# Reshaping a minibinder against a plasmid stabilization protein

The surface covered by the binder joined an exposed strand edge to a neighboring helical face, where hydrophobic side chains lay among charged ones. The target was a plasmid stabilization protein, and the binder a 71-residue minibinder. All structures and outcomes described here were computed, and none was measured.

Target sequence: MKIAVVNFSGNTGKTTLSDSLLSPRMGGVRFAVETINAGASDDAAEIERLKGRQFGELSEILMTEDNAVVDVGASNVEDFFKYMGQFAGSHEEFDYFLVPTVSEKKQQADTINTIKTLAALGVPRSRILVVFNKVEIDDADDLPHTFAALMGFHELEKKFTLKRDAVIYSNEVFERLRALKTSIAAVVQDTTDYREQLRAAQDDAAKEQAKRMISVQRLAKSAWQNLDQVYATLFGKGK

Starting binder: MIREQLSSRAQLEAVIRRRRLRPFVTRDGEYLLIREDPDGVLFYALRPVEEAGRTTYELEMRLIPRSRIAR

Backbone model:
Amino acid sequence: MKIAVVNFSGNTGKTTLSDSLLSPRMGGVRFAVETINAGASDDAAEIERLKGRQFGELSEILMTEDNAVVDVGASNVEDFFKYMGQFAGSHEEFDYFLVPTVSEKKQQADTINTIKTLAALGVPRSRILVVFNKVEIDDADDLPHTFAALMGFHELEKKFTLKRDAVIYSNEVFERLRALKTSIAAVVQDTTDYREQLRAAQDDAAKEQAKRMISVQRLAKSAWQNLDQVYATLFGKGK
Amino acid sequence: MIREQLSSRAQLEAVIRRRRLRPFVTRDGEYLLIREDPDGVLFYALRPVEEAGRTTYELEMRLIPRSRIAR
């Protein structure tokens, strides 16, 4: 299964989807498309040609991969779509385009524009999936109100597949994982007995570290269960 | 820039063989992996990453203008 994670807007949690939802469950190769730092001064036309060559290479690599996740940085999504248009039919290498969204007005508008651009490139609605990310519990109870712009767009234009249960709840573990420079999969698989470490701690620093790890493990278990449910909702075998 | 995460040495070696990558040193002394095709040259930077007692690898496609290529 080959998935591109895209949104014109930043701060929608694309990296959470690639690193915590998709890669741990799909396996395969993970690609990140990031901002170019090509050494500032050079010929813009040469840089543009090199970007096109890199997209062509990515497309050829994907032809031979069984499983891949392509995480497209927000500042690169416009160029990524441009090259997909230039390489006619290259969107067919992806089984899905996964569009994470959050409830803020700007991000919903950018989500709508992302979906419109995918549709204009010829991506069928069955291959465009949305994940509602960073959702608070109270907002999940009234999802159609919380995401009113996106829901209205879906109702009128039907350009993506709507899965109302594809909701990733707000969880502070994702920030803690970034600070710890570790993955949710590693924390969930960690068999360290931090309660024993807490009992054995000889000073306040060791006690606080053990407490922090117990909390991280609890938050990670909850987030992992949520991610399991979202993955099954998006890609689970039909009933 | 396109960066690719590889999970093992075996996966890295398979990628190097399949993509026909070979060592290359830039004018600035950067050590890269390169593939020469009739329509252009691809440059990759390799970075090992230590994570939880395991080594993973980042393979990064670089944009290198002709002005930085030795010759």

The binder's first strand paired with target Arg30, Ala32 and Glu34, while its later strands and first helix faced the target's helical side, around Arg53, Glu57 and Ile61. Each step was compared with the parent sequence, the best design up to that point, and its swaps were kept only if they improved on it.

## I2V and E4D

In the binder's first strand, Ile2 rested against target Gln54 and Leu58, and Glu4 against target Val29 and Phe31. Shortening both was predicted to bind far worse. No reliable pose emerged, perhaps because the smaller side chains covered too little of this largely hydrophobic surface.

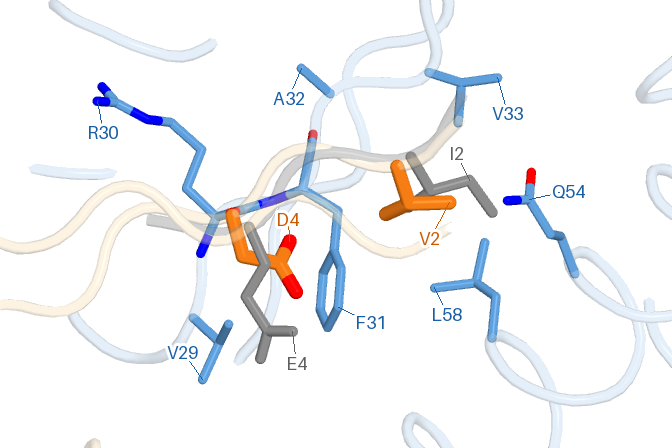
I2V and E4D near target Val29, Phe31, Gln54 and Leu58, with old side chains gray, new ones orange and target residues blue. These views use one predicted model apiece and draw its polar contacts as dashes; the discussion ignores those that don't recur across predictions.

## I2M and R62N

Binder Ile2 was swapped again, alongside Arg62, whose backbone hydrogen-bonded to target Gln54. The pair came out far behind in the prediction, with no dependable placement. Methionine and asparagine both favor strands less than the residues they replaced, which may have mattered.

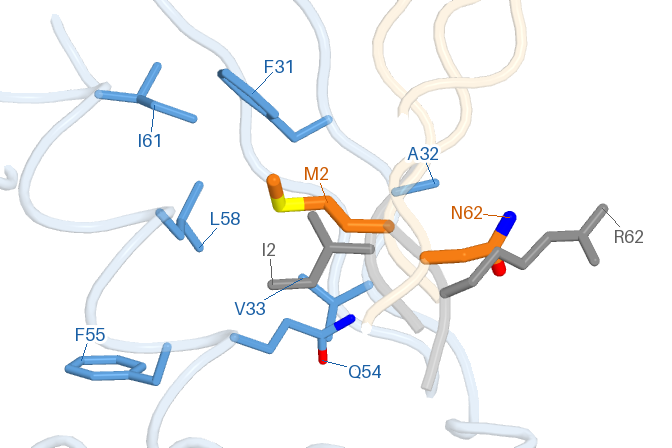
I2M and R62N near target Phe31, Gln54 and Leu58.

## Q11Y and R35Q

Binder Gln11 only grazed target Val29, whereas binder Arg35 formed a salt bridge with target Glu57. These swaps were expected to hurt badly. The complex could not be modelled with confidence, and losing the charge pair was one plausible cause.

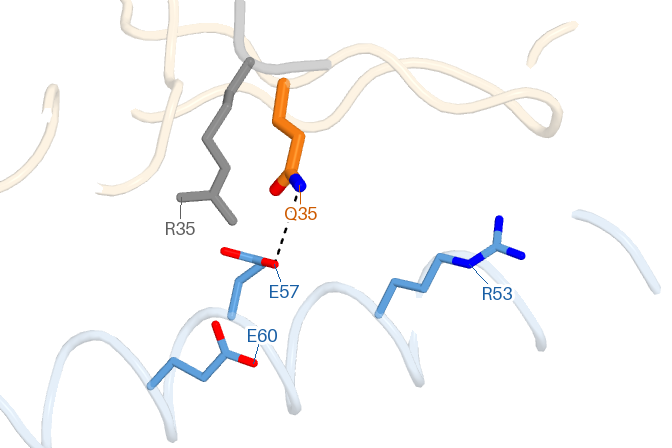
R35Q near target Arg53, Glu57 and Glu60.

## Q5R and R35Q

The same Arg35 swap was combined with one at binder Gln5, which lay against target Arg30 and shared a backbone hydrogen bond with it. The variant was predicted to bind far worse and lacked a trustworthy pose. The missing salt bridge was again suspect, but so was placing arginine beside arginine.

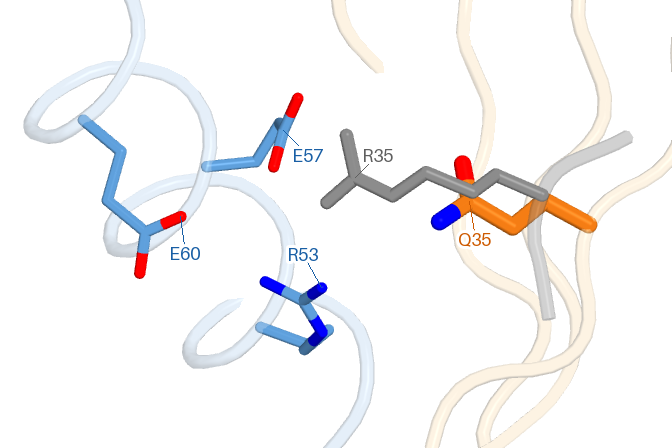
R35Q with target Arg53, Glu57 and Glu60.

## Q5A and I64V

This step trimmed binder Gln5, at target Arg30, and binder Ile64, which just brushed target Leu50. It came out behind in the prediction. No convincing pose remained, possibly because alanine offered less packing and less support for the strand.

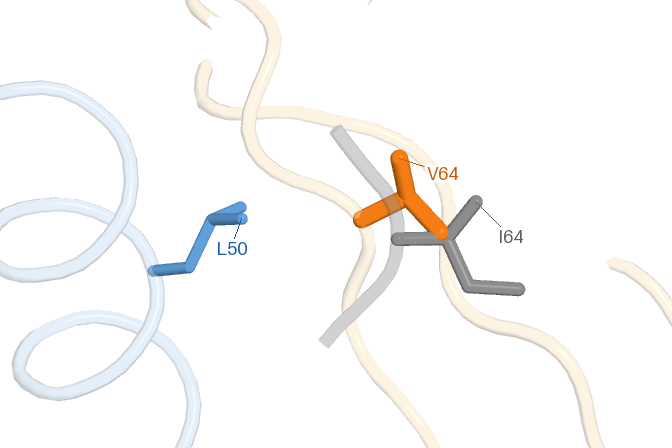
I64V beside target Leu50.

## R19Q and L63F

Binder Arg19 leaned on target Ile61, and binder Leu63 sat against target Ile36, Leu50 and Gln54. Swapping both left predicted binding about the same, so the parent sequence stayed. Gln19 still touched target Ile61, while Phe63 lay against target Arg53 instead of the leucine's partners.

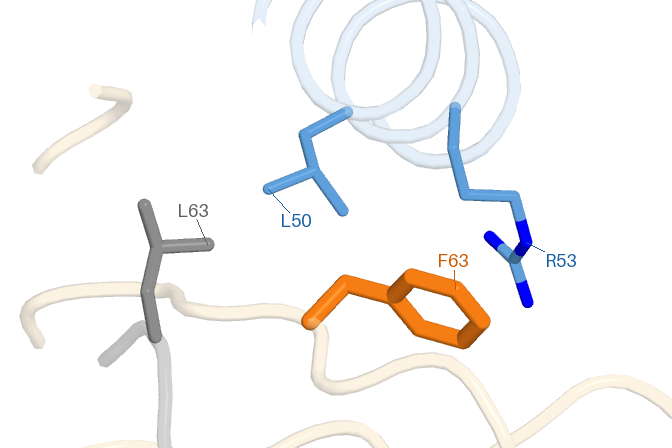
L63F with target Leu50 and Arg53.

## L63F

Here only binder Leu63, with its contacts to target Ile36, Leu50 and Gln54, was swapped. The design was predicted to bind better and became the parent sequence. Phe63 again met target Arg53, plausibly because a flat aromatic ring suits an arginine side chain. Binder Pro65 reached target Leu50 and binder Arg68 paired with target Glu46, although hydrogen bonds to target Glu46, Gln54 and Glu57 were lost. The comparison suggested that R19Q had cancelled this benefit in the previous step.

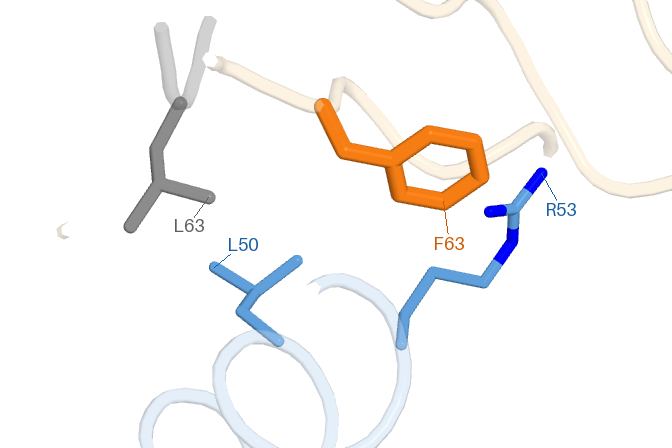
L63F beside target Leu50 and Arg53.

## M1P, I2V and D37R

Binder Met1 made a backbone hydrogen bond with target Glu34, Ile2 touched target Gln54 and Leu58, and Asp37 paired with target Arg53 while lying near target Glu57. Together the swaps were expected to hurt. The binder changed pose, and none of the new residues held a stable contact. Proline may have disturbed the strand pairing, and Arg37 may have repelled target Arg53.

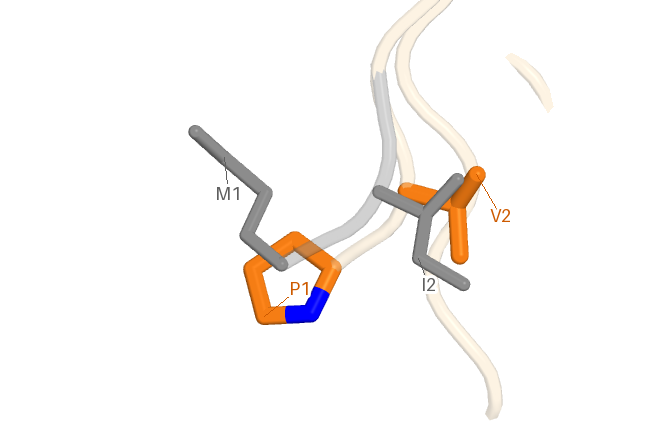
M1P and I2V, with no target residue near enough to draw.

## R18E and F63Q

Binder Arg18 formed a salt bridge with target Glu65, and binder Phe63 covered target Arg53. Replacing them put the design far behind in the prediction, without a credible pose. Either facing acid with acid or removing the ring could have been responsible.

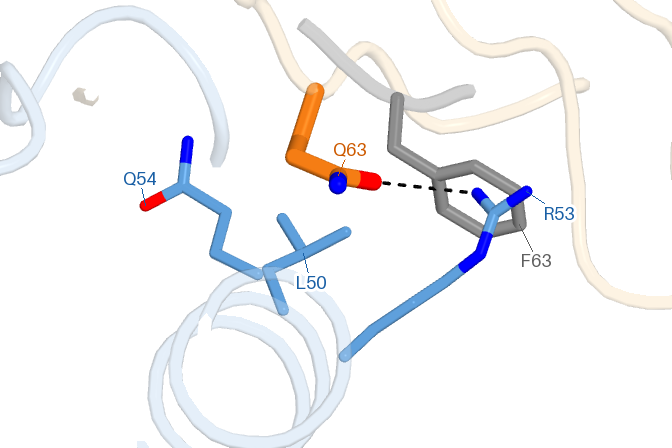
F63Q near target Leu50, Arg53 and Gln54.

## S7N and D37E

Binder Ser7 sat in a loop without lasting target contact, while binder Asp37 bridged to target Arg53 but lay close to the like charge of target Glu57. These swaps were expected to help, and both were carried forward. Glu37 kept the bridge without that close approach, and binder Arg19 gained a bridge to target Glu65. The longer acid may have positioned its charge better, though Asn7, still off the interface, could have contributed.

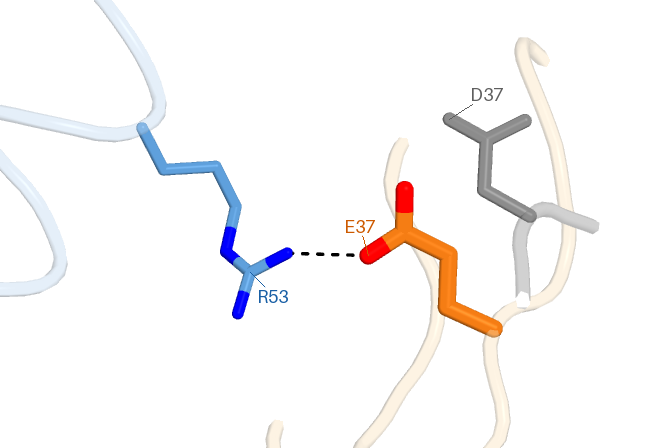
D37E beside target Arg53.

## I2T, L6W and D39Q

Binder Ile2 now contacted target Phe31, Gln54 and Leu58, Leu6 skimmed target Val29, and Asp39 paired with target Arg53. The triple swap was predicted to bind far worse. The pose changed and all three positions lost touch, perhaps because a hydrophobic anchor and a salt bridge were removed together.

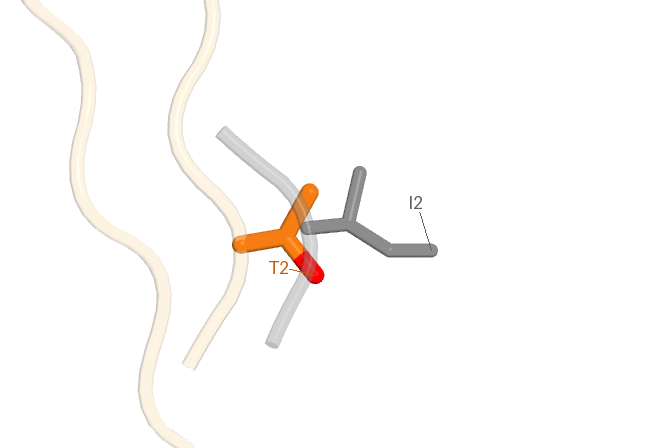
I2T, with no target residue within drawing range.

## E4I and Q11E

Binder Glu4 lay on target Phe31, and binder Gln11 hydrogen-bonded to the backbone of target Gly28. This variant came out behind in the prediction. Ile4 kept the contact with target Phe31, but Glu11 held none, possibly because glutamate cannot donate a hydrogen bond as glutamine does.

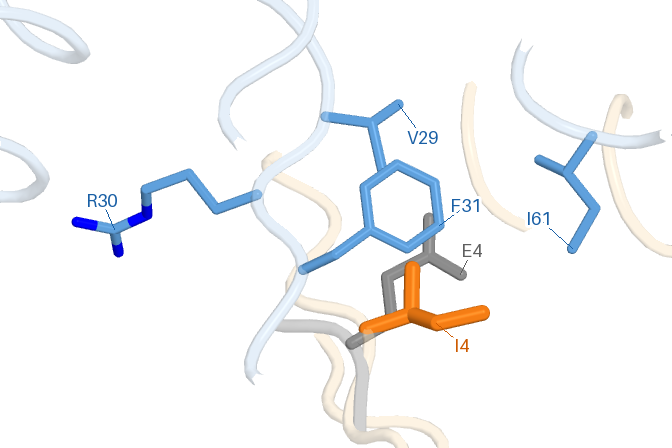
E4I near target Val29, Phe31 and Ile61.

## E4I, Q5E and R68Q

Binder Glu4, on target Phe31, was swapped with Gln5, backbone-paired to target Arg30, and Arg68, by now bridged to target Asp42. The combination was expected to hurt substantially. Ile4 stayed on target Phe31, and Glu5 gained a salt bridge to target Arg30 but approached target Asp19. Gln68 traded its bridge for a hydrogen bond to target Glu46. That trade and the neighboring acids may have outweighed the new charge pair.

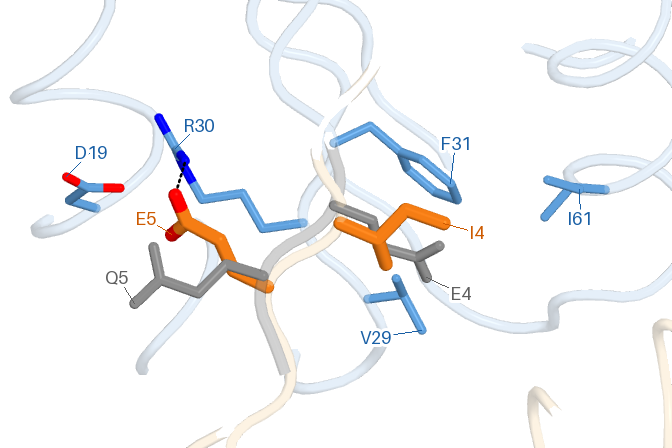
E4I and Q5E near target Asp19, Arg30 and Phe31.

## E4R and R19I

Binder Glu4 touched target Phe31, while binder Arg19 both rested on target Ile61 and paired with target Glu65. With both replaced, the design was predicted to bind far worse and had no reliable pose. As with R19Q, removing a positive charge near the target's glutamates may have been costly, although E4R could share the blame.

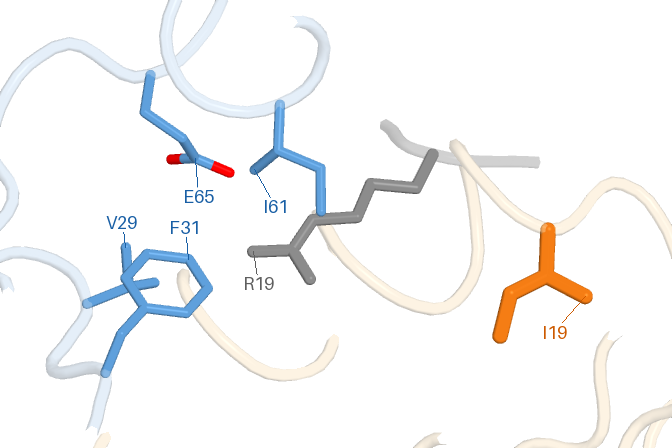
R19I near target Phe31, Ile61 and Glu65.

## R68A

Binder Arg68, in the second helix, formed a salt bridge with target Asp42. Cutting it back left the design behind in the prediction. Ala68 made no lasting contact, and binder Arg19 lost its bridge to target Glu65. This lone swap suggested that a positive charge was useful beside target Asp42 and Glu46.

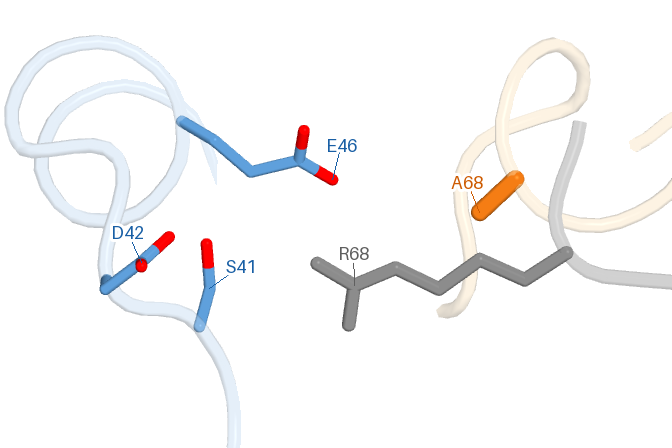
R68A near target Ser41, Asp42 and Glu46.

## E4I, Q5L and L42F

Binder Glu4 contacted target Phe31, Gln5 paired with the backbone of target Arg30, and Leu42 lay against target Glu57. The three swaps came out ahead in the prediction and entered the parent sequence. Ile4 remained on target Phe31, Leu5 added side-chain packing against target Arg30, and Phe42 spanned target Arg53 and Glu57. Binder Arg19 switched from target Glu65 to Glu57 and Glu60. Broader nonpolar coverage probably helped, but no swap was isolated, and E4I had also appeared in two losing variants.

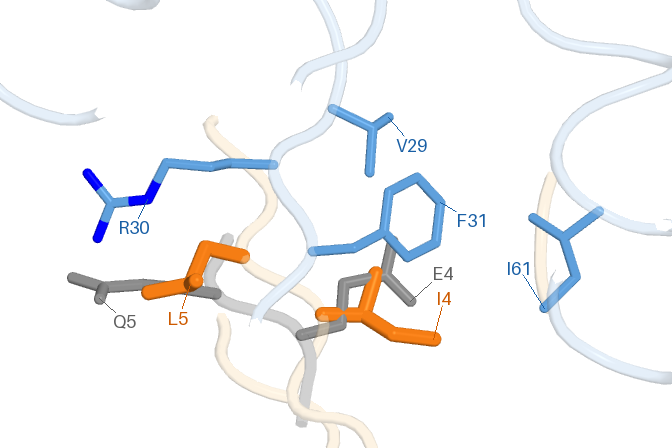
E4I and Q5L near target Val29, Arg30 and Phe31.

## V25G and A52G

Neither binder Val25, in the second strand, nor Ala52, in a loop, held a target contact. The double swap was predicted to bind better and was kept. Both glycines stayed off the interface, while binder Asp39 gained a salt bridge to target Arg49. The contacts did not explain how the swaps produced this change.

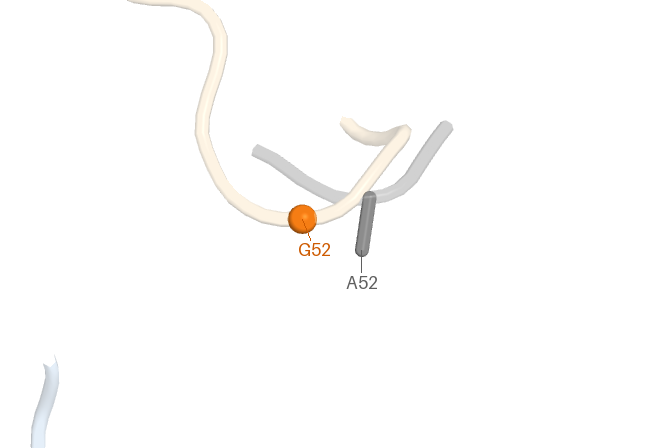
A52G, with no target residue close enough to draw.

## What this target wants from a binder

The best design carried E4I, Q5L, S7N, V25G, D37E, L42F, A52G and L63F. It was predicted to bind far better than the starting binder, with a confidently modelled interface.

Final binder: MIRILLNSRAQLEAVIRRRRLRPFGTRDGEYLLIREEPDGVFFYALRPVEEGGRTTYELEMRFIPRSRIAR

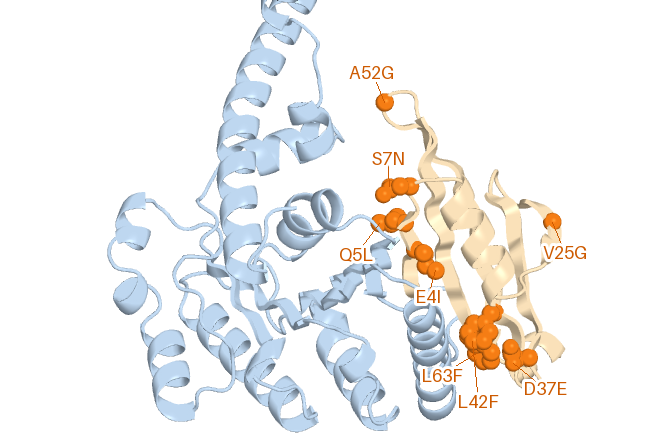
The final complex, with the target pale blue, the binder pale orange and side chains differing from the start as orange spheres.

Along the strand edge, the predictions favored backbone pairing from binder positions 1, 3 and 5 to target Glu34, Ala32 and Arg30, backed by hydrophobic side chains. Binder Ile2 lay on target Gln54 and Leu58, Ile4 on target Phe31, Leu5 on target Arg30 and Leu6 on target Val29.

On the helical face, they favored aromatic rings at binder positions 63 and 42 against target Arg53, surrounded by complementary charges. Acids at binder positions 37 and 39 met target Arg53 and Arg49, while arginines at 18, 19 and 35 met target Glu57, Glu60 and Glu65. Binder Arg68 also seemed worth keeping, although it made no stable contact in the final model.

The predictions argued against replacing binder Ile2, putting proline in the pairing strand, neutralizing or reversing those charges, and placing an acid near target Asp19. Most of these warnings came from combined swaps, so only L63F and R68A showed the predicted effect of one position directly.